# Reshaping a nanobody interface with a DUF2271 protein

The target was a DUF2271 domain-containing protein from Paracoccaceae: MRAARRFLTLAAGAALAPWTGQGALAAQVQLDVTFPQIDAVPYYRPYLVAWLETPAGPQRTVATWYDTRLRDDIGTGFLKNLRHWWRATGKDLDLPIDAIAGPTRGPGSHALILSDQAAPLAGLAPGQYTLAVEVAREDGGSDLVRLPFDWTGSAVDTTARGGAELCSVRLRITP

The binder began as this nanobody: QVQLVESGGGLVQPGRSLRLSCAASGYTSGIIGMAWYRQAPGKQRELVASIIRDGHTDYADSVKGRFTISRDNGKNTVYLQMNSLKPEDTAVYYCNVLLTDYWGQGTQVTVSS

Folding the sequences together gives this model.
């Protein structure tokens, strides 16, 4: 009774404890995205963006995958096809941003590994977020997947399925 | 399977011209655009020129005013007219379908006296 009431009494304060709790806040984030095999000819590799949002709106973009072989102003120009992201935040960014830039990838599973010790996650406040991942292919379809998660120092392992252009997104946070 | 065949490379003297061609085949839908890249010995492959299906073109600063990319939509052939060639233009030139991993085999351009 006494220990349980002590934890319950501090639930709001303890649940809002700083990210610097014992070992739980040196977090590594792994994002796994899986693209389907698609029989289009030509096969255009999908553009991808990933961003964090709250009910107040987008908080930060954490990945922009575009054709980095092109000149940056041209390659990043195709990211406007990610309509949900572009309208919400992408149009206001000064692209490219090196910390979030990456090449497009083909079918299969691909990992993005981030640390809260560097951009783009450095300084992210504790709280509840939604990871949004949007993809589009030239002359193809698009998908948007959302994954709610807690950024509170606890481990996270959650997966969401997309549609025809994005098989799945798996989010793992390891304290 | 998209196939790209480059032609028109060769050895020329400085100040002369060459015209490269790239013919695309093996696609079932339209091509968004095409680009020419080049790779000199010991250097990274670099974008030279691109053309998008809406007609927009782009050029590396080092070739602006000397090189012209153009397209024959009826044959899905893309050309690179290279005028006022310099020794620093010496490279293997590759064509690529934009936004894809489809590449030609490359054609050698050598500019030397």
């Amino acid at each position: 009774m006494r220990a349980a009431r002590r934890f319950l009494t501090l639930a709001a304060g303890a649940a809002l404890a700083p990210w610097t709790g014992q070992g739980a806040l040196a977090a590594q984030v792994q994002l796994d995205v899986t693209f389907p095999q698609i029989d289009a000819v030509p096969y255009y590799r999908p553009y991808l963006v990933a961003w964090l949002e709250t009910p107040a709106g987008p908080q930060r973009t954490v990945a922009t995958w575009y054709d980095t072989r092109l000149r940056d102003d041209i390659g990043t120009g195709f990211l406007k096809n990610l309509r949900h992201w572009w309208r919400a935040t992408g149009k206001d960014l000064d692209l490219p941003i090196d910390a979030i830039a990456g090449p497009t990838r083909g079918p299969g599973s691909h990992a993005l590994i981030l640390s809260d010790q560097a951009a783009p996650l450095a300084g992210l406040a504790p709280g509840q977020y939604t990871l949004a991942v949007e993809v589009a292919r030239e002359d193809g379809g698009s998908d948007l997947v959302r994954l709610p998660f807690d950024w509170t120092g606890s481990a996270v392992d959650t997966t969401a399925r997309g549609g025809a252009e994005l098989c799945s997104v798996r989010l793992r946070i390891t304290p | 399977q998209v196939q790209l065949v480059e032609s028109g490379g060769g050895l020329v003297q400085p100040g002369r011209s060459l015209r490269l061609s790239c013919a695309a085949s093996g696609y079932t839908s339209g091509i968004i655009g095409m680009a020419w890249y080049r790779q000199a010995p010991g250097k990274q492959r670099e974008l030279v020129a691109s053309i998008i299906r809406d007609g927009h073109t782009d050029y590396a600063d080092s070739v602006k005013g000397r090189f012209t990319i153009s397209r024959d939509n009826g044959k899905n052939t893309v050309y690179l007219q290279m005028n006022s060639l310099k020794p620093e233009d010496t490279a293997v030139y590759y064509c690529n379908v934009l936004l894809t991993d489809y590449w030609g085999q490359g054609t050698q351009v050598t500019v030397s006296s």

The site consisted mostly of target loops. One stretch offered V41, P42, Y43, Y44 and R45, with Y47 on the adjoining strand. Another offered D67, R69, L70 and R71, followed by helical I74 and F78, while E138 and D139 formed an acidic patch. The nanobody met this surface with its framework and all three binding loops, CDR1 to CDR3.

All structures and binding effects described here were computed, and none was measured. Residues are numbered sequentially along each chain rather than by an antibody scheme, and every mutation was in the binder.

## CDR3 and CDR1 along the target loops

The first variant combined T100E and Y102W in CDR3, and was predicted to be strongly damaging. Binder T100 had rested against target Y44 and hydrogen-bonded through its backbone to target R69, while binder Y102 had met target P42 and the backbone of Y43. The variant could not be placed reliably. Either larger side chain may have crowded this region.

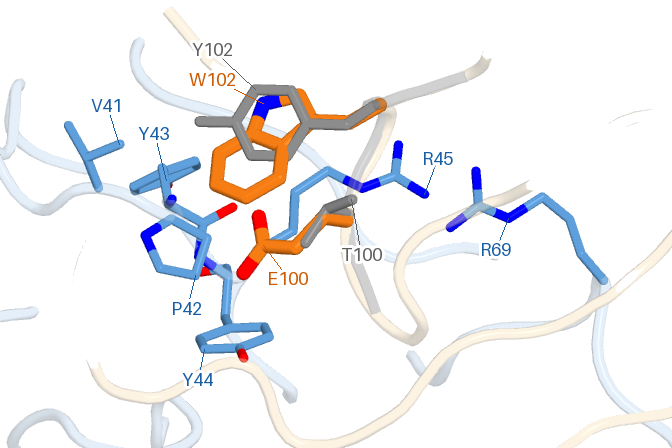
T100E and Y102W are overlaid on the earlier pose near target P42, Y43, Y44 and R69, with old side chains gray, new ones orange and target residues blue. These views use one predicted model apiece and draw its polar contacts as dashes; the text goes by what most predictions agree on, which may be fewer bonds.

Y27N, in CDR1 of the starting design, had a strongly negative predicted effect. The tyrosine had leaned on target V41, and no dependable binding arrangement emerged without it. A small polar amide was probably a poor substitute for a ring against valine.

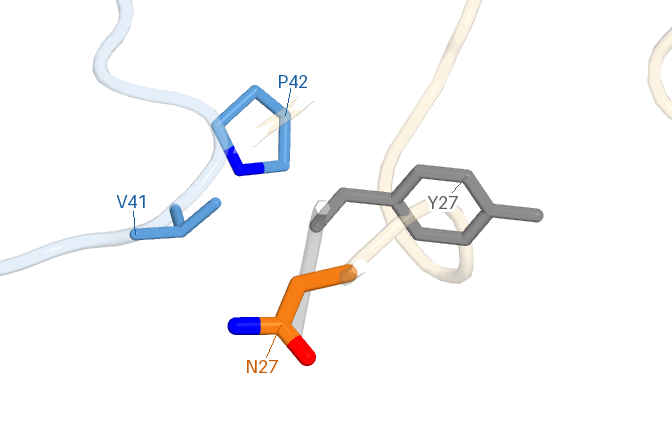
Y27N is shown with target V41 and P42.

Next door, T28M was predicted to be severely damaging. Binder T28 had hydrogen-bonded to the backbone of target V41 through both main chain and side chain. Methionine lacks the hydroxyl and is longer, but the modelled complex was too uncertain to show which mattered.

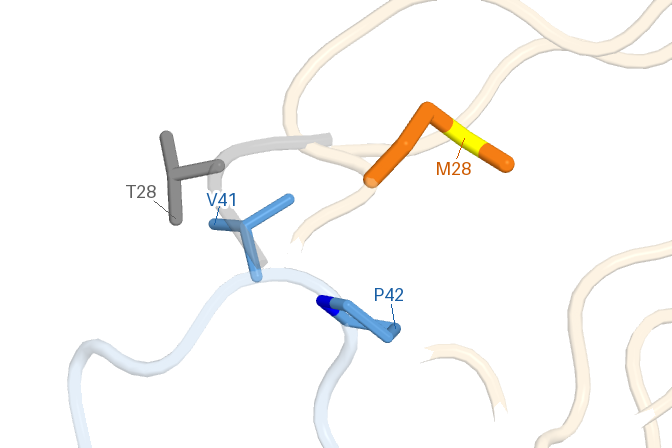
T28M is overlaid on the earlier pose beside target V41 and P42.

For L98W in CDR3, the predicted effect was sharply negative. Leucine had made a hydrophobic contact with target L70. The variant found no convincing position, perhaps because the indole ring needed more room, so the starting design was kept.

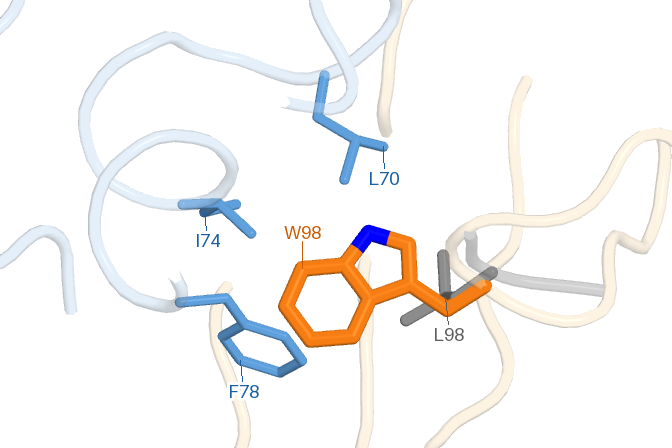
L98W is shown with target L70, I74 and F78.

## Around target R69 and R71

G30I in CDR1, together with N96L in CDR3, was predicted to be advantageous. Binder N96 had only grazed target R69, whereas leucine packed against it, plausibly using the hydrocarbon portion of the arginine. Binder I30 merely brushed target D139 and lacked the glycine's backbone hydrogen bond to target Y44, and binder T28 lost a bond to target V41. Neither mutation could be credited alone, and both were carried forward.

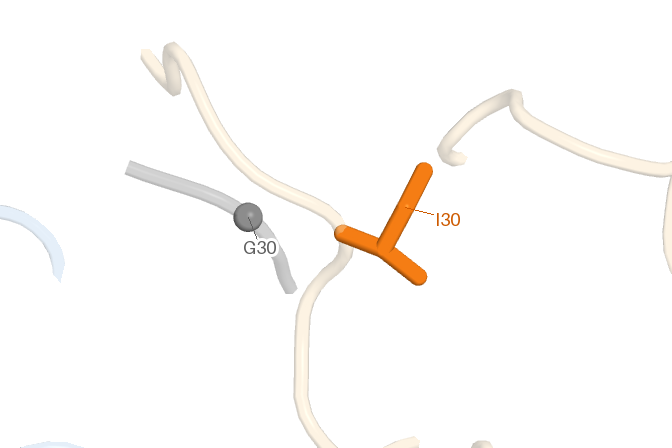
G30I is shown with no target residue near enough to draw.

On this new background, L96K was predicted to be strongly damaging. Lysine formed a salt bridge with target D67, and binder W103 gained contact with target R69. However, that arginine lost the leucine packing, its hydrogen bond to binder T100 and its salt bridge to binder D101. The new charge pair apparently did not repay the disruption.

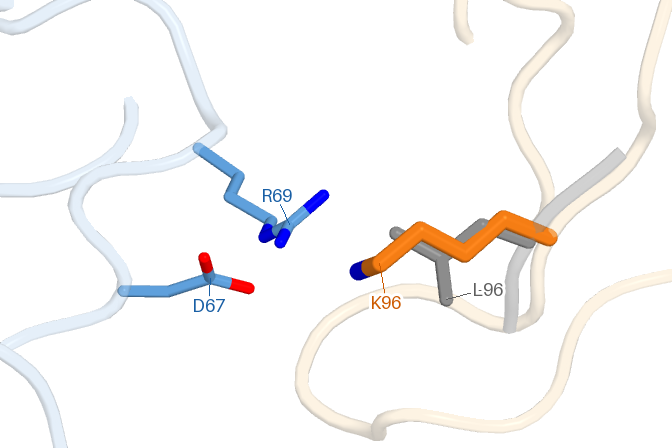
L96K is shown with target D67 and R69.

Pairing G26N in CDR1 with D58E in CDR2 had a large negative predicted effect. Binder residue 26 still skimmed target V41, and glutamate kept the salt bridge to target R71 and the packing on R71 and I74. These contacts did not explain the result, although elsewhere binder L47 and I52 came away from target L70 and F78, respectively.

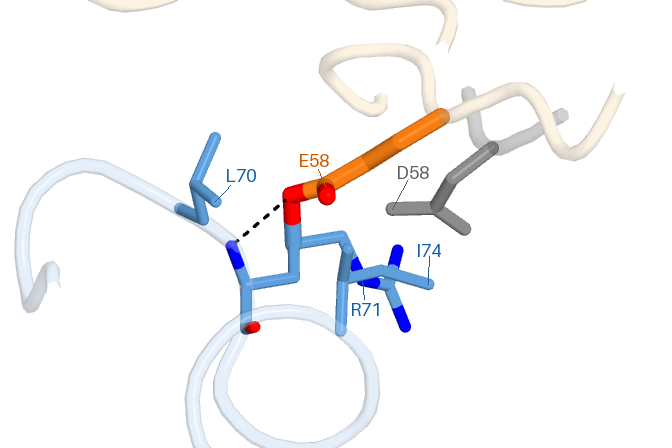
D58E is shown with target L70, R71 and I74.

The predicted effect of T100S was positive, and it joined G30I and N96L in the best design so far. Serine kept the backbone hydrogen bond to target R69 but gave up packing against target Y44. No new contact explained the gain, though removing a methyl group may have let CDR3 settle more comfortably.

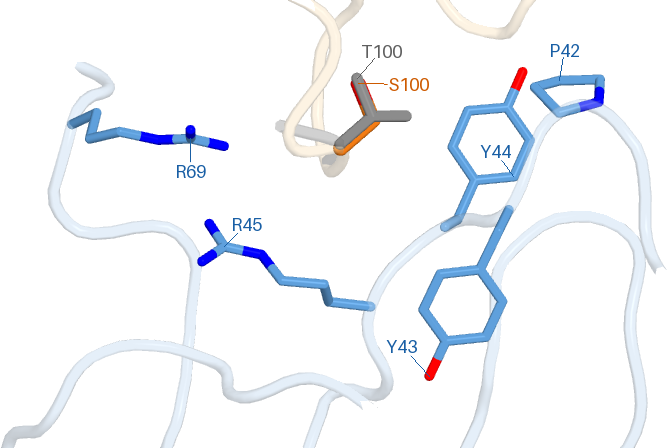
T100S is shown with target Y44, R45 and R69.

## The aromatic surface and the acidic patch

L99N with Y102F was predicted to be highly damaging. Binder L99 had nestled among target Y44, Y47, D67, F78 and E138. Asparagine added hydrogen bonds to target T104 and the R45 backbone, but packed only against Y47 and D67. Phenylalanine, lacking tyrosine's hydroxyl, lost the bond to target Y43 and held no lasting contact. Either change could have been responsible.

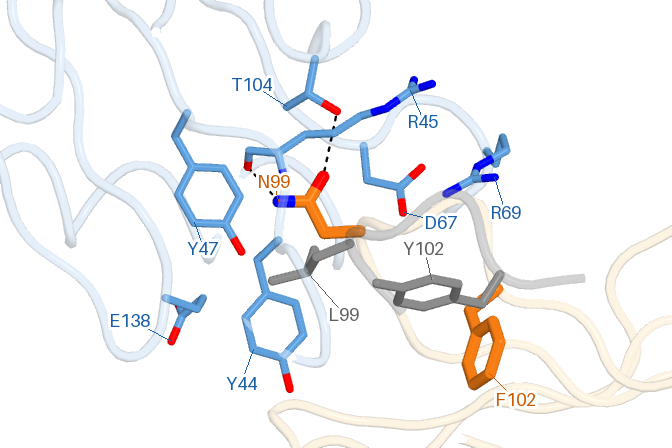
L99N and Y102F are shown with target Y44, R45, Y47, D67 and T104.

L98W was tried again, now on the best design so far, and its predicted effect was strongly negative. Tryptophan reached target I74 and F78 as well as L70. Meanwhile, binder Y27 left target V41 and P42, and binder D101 lost its salt bridge to target R69. Extra local contact seemed to come at the expense of the wider fit.

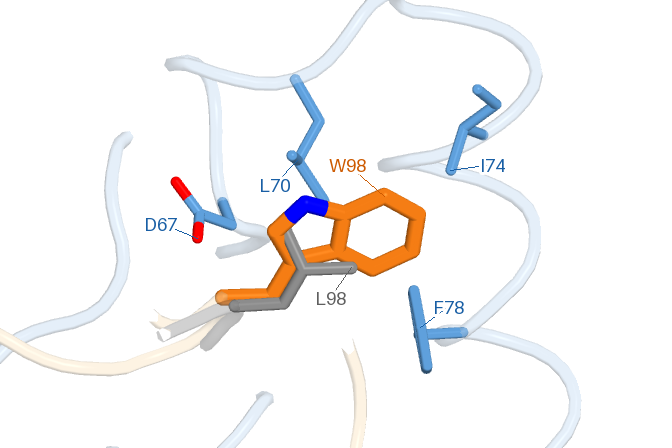
L98W is shown with target D67, L70, I74 and F78.

I30N was predicted to be tolerated, with essentially no change, and was not adopted. Isoleucine had scarcely reached target D139, and asparagine made only glancing contact with target Y44 and D139. This suggested that the earlier paired gain did not require a hydrophobic side chain at binder position 30.

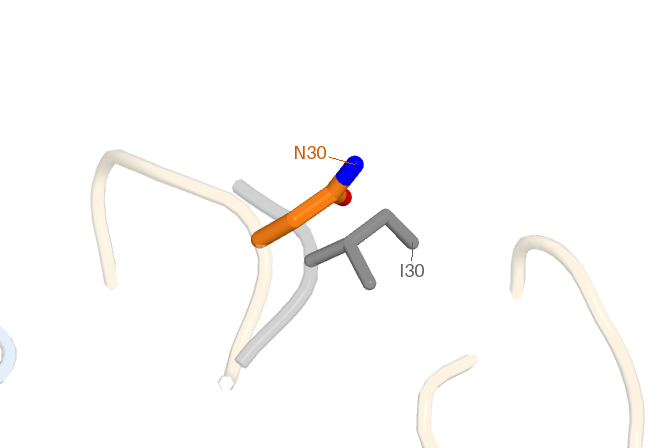
I30N is shown with no target residue within drawing range.

R53L in CDR2, combined with L96P, was predicted to be damaging. Leucine could not replace the arginine's salt bridges to target E138 and D139, and proline lost the packing on target R69. The nanobody shifted, moving its Y27 from target V41 and P42 to Y44 and D139, while binder I32 lost its backbone bond to target Y44. Each mutation's share remained unresolved.

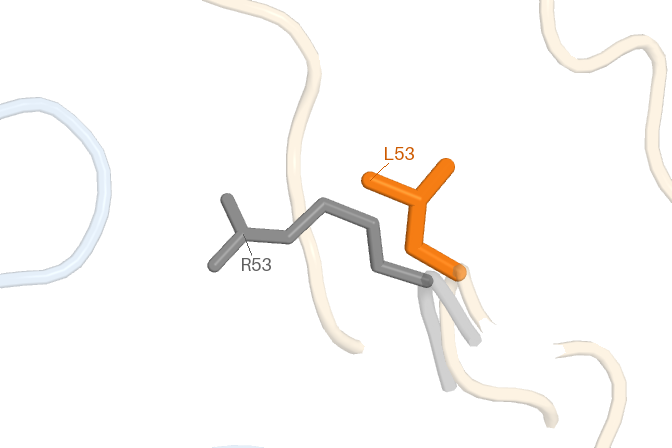
R53L is shown with the old binder overlaid on the new pose and no target residue close enough to draw.

L99E had a severely negative predicted effect, and no trustworthy complex emerged. The leucine's neighbours had included target D67 and E138, so glutamate probably brought charge repulsion while sacrificing hydrophobic contact with the nearby rings.

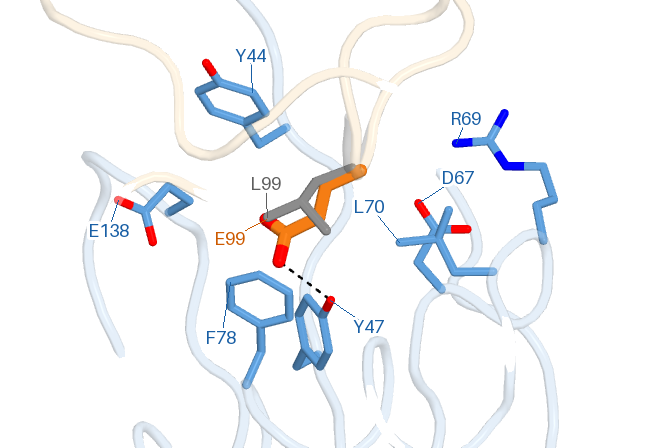
L99E is shown with target Y44, Y47, D67, F78 and E138.

At the same position, L99Y was predicted to be strongly damaging. Tyrosine reached target L70 but lost packing on Y47 and F78, along with the backbone bond to D67. CDR1 also rearranged: binder T28 and S29 gained hydrogen bonds to target V41, while binder Y27 and I32 lost packing. The longer, flat side chain apparently could not sit as leucine had.

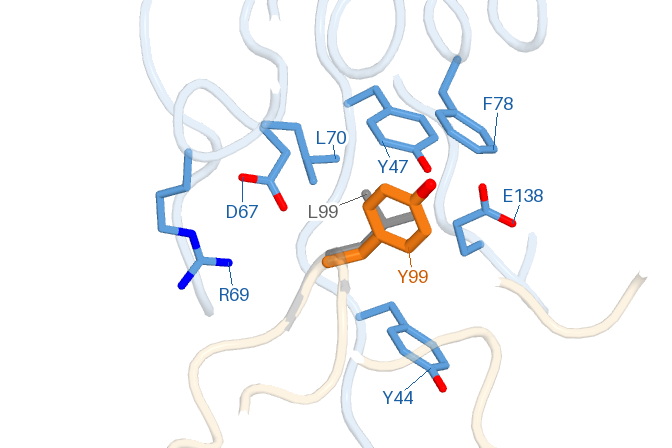
L99Y is shown with target Y44, Y47, D67, L70 and F78.

For I32Q in CDR1, the predicted effect was strongly negative. Glutamine retained the backbone bond to target Y44 and the packing on Y44, F78 and E138. Binder T28 gained bonds to target V41, and binder Y27 left target P42. These changes explained little, but holding a polar amide against aromatic rings may have been costly.

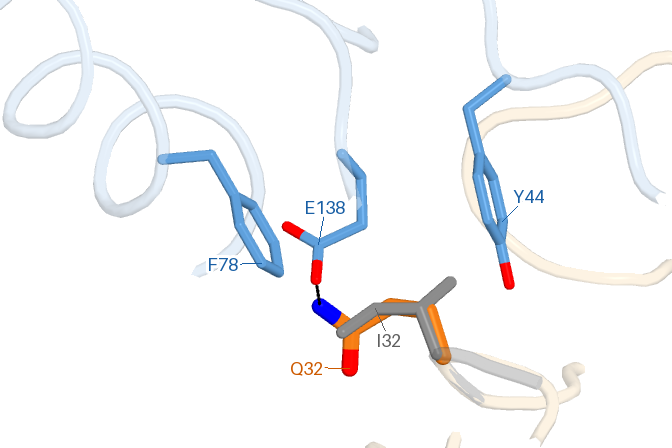
I32Q is shown with target Y44, F78 and E138.

## CDR3 between target L70 and Y47

L98I was predicted to be advantageous and was carried forward. Isoleucine lay against target L70 as leucine had, while binder D101 lost its salt bridge to target R69. The contacts therefore offered no clear reason for the gain. Branching closer to the backbone may have suited the local shape.

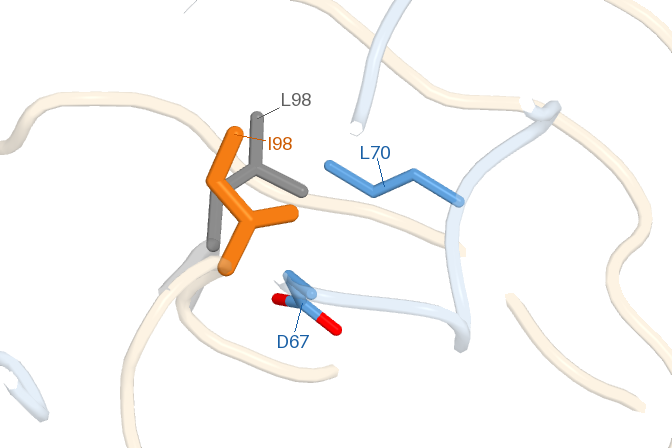
L98I is shown with target D67 and L70.

Adding L96W and I98Y to that design had a large negative predicted effect. Tryptophan spread from target R69 onto D67 and L70, and tyrosine kept the contact with target L70. However, binder framework residues Y37 and L47 lost their packing on target R69 and L70. Together, the bulky rings may have held the framework away.

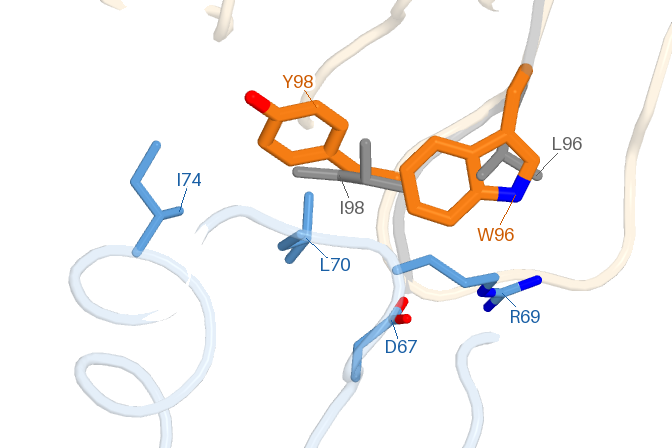
L96W and I98Y are shown with target D67, R69, L70 and I74.

L99W was predicted to be severely damaging. Tryptophan kept all the leucine's partners and added a hydrogen bond to target Y47, so its own contacts did not explain the outcome. Elsewhere, binder V97 gained packing on target Y44, while binder Y27 and D58 lost packing on target V41 and R71. Accommodating the indole may have strained the interface.

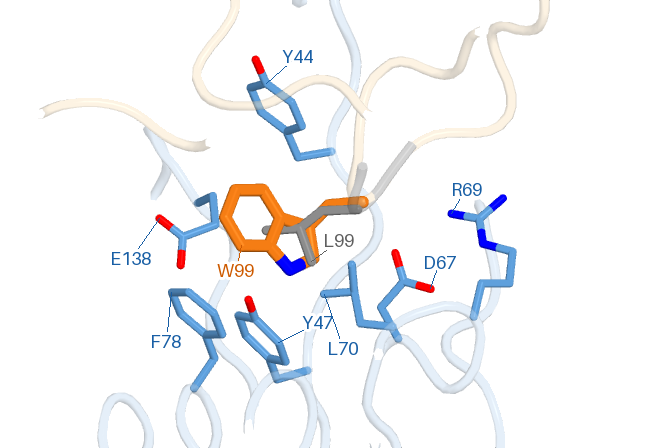
L99W is shown with target Y44, Y47, D67, F78 and E138.

## The interface as a whole

The best design overall carried G30I, N96L, L98I and T100S: QVQLVESGGGLVQPGRSLRLSCAASGYTSIIIGMAWYRQAPGKQRELVASIIRDGHTDYADSVKGRFTISRDNGKNTVYLQMNSLKPEDTAVYYCLVILSDYWGQGTQVTVSS

Compared with the start, the combined predicted effect was strongly positive, and the interface was modelled with confidence.

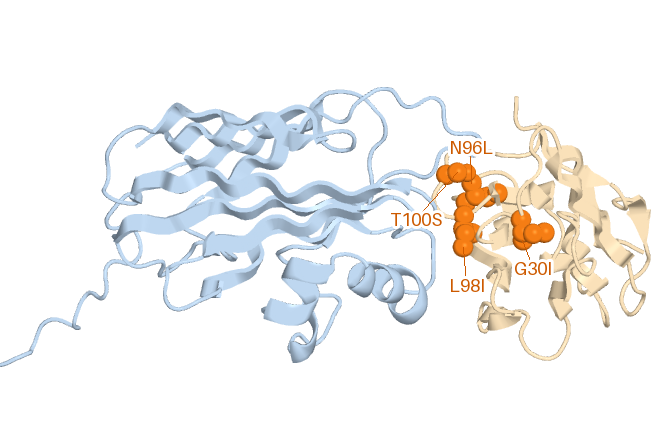
The whole final complex is shown with the target pale blue, the binder pale orange and the side chains changed from the start as orange spheres.

The predictions favored compact hydrophobic side chains at the binder's centre: L99 among target Y44, Y47 and F78, I32 against target Y44 and F78, I98 on target L70, and L96 along target R69. They also preferred a small serine at binder position 100, and retained backbone hydrogen bonds from binder residues 32, 99 and 100.

Around that centre, the favored design kept the aromatic binder residues Y27 and Y102 on the target's V41 to Y43 loop. It also matched charges, with binder R53 facing target E138 and D139, binder D58 facing target R71, and binder D101 facing target R45. Binder position 30 accepted either isoleucine or asparagine.

The predictions argued against large rings at binder positions 98 and 99, against the polar or charged replacements tried at 27, 32, 96 and 99, and against methionine at 28. Above all, they favored side chains that fitted without displacing their neighbours, since an added salt bridge, hydrogen bond or patch of packing often accompanied a much poorer design.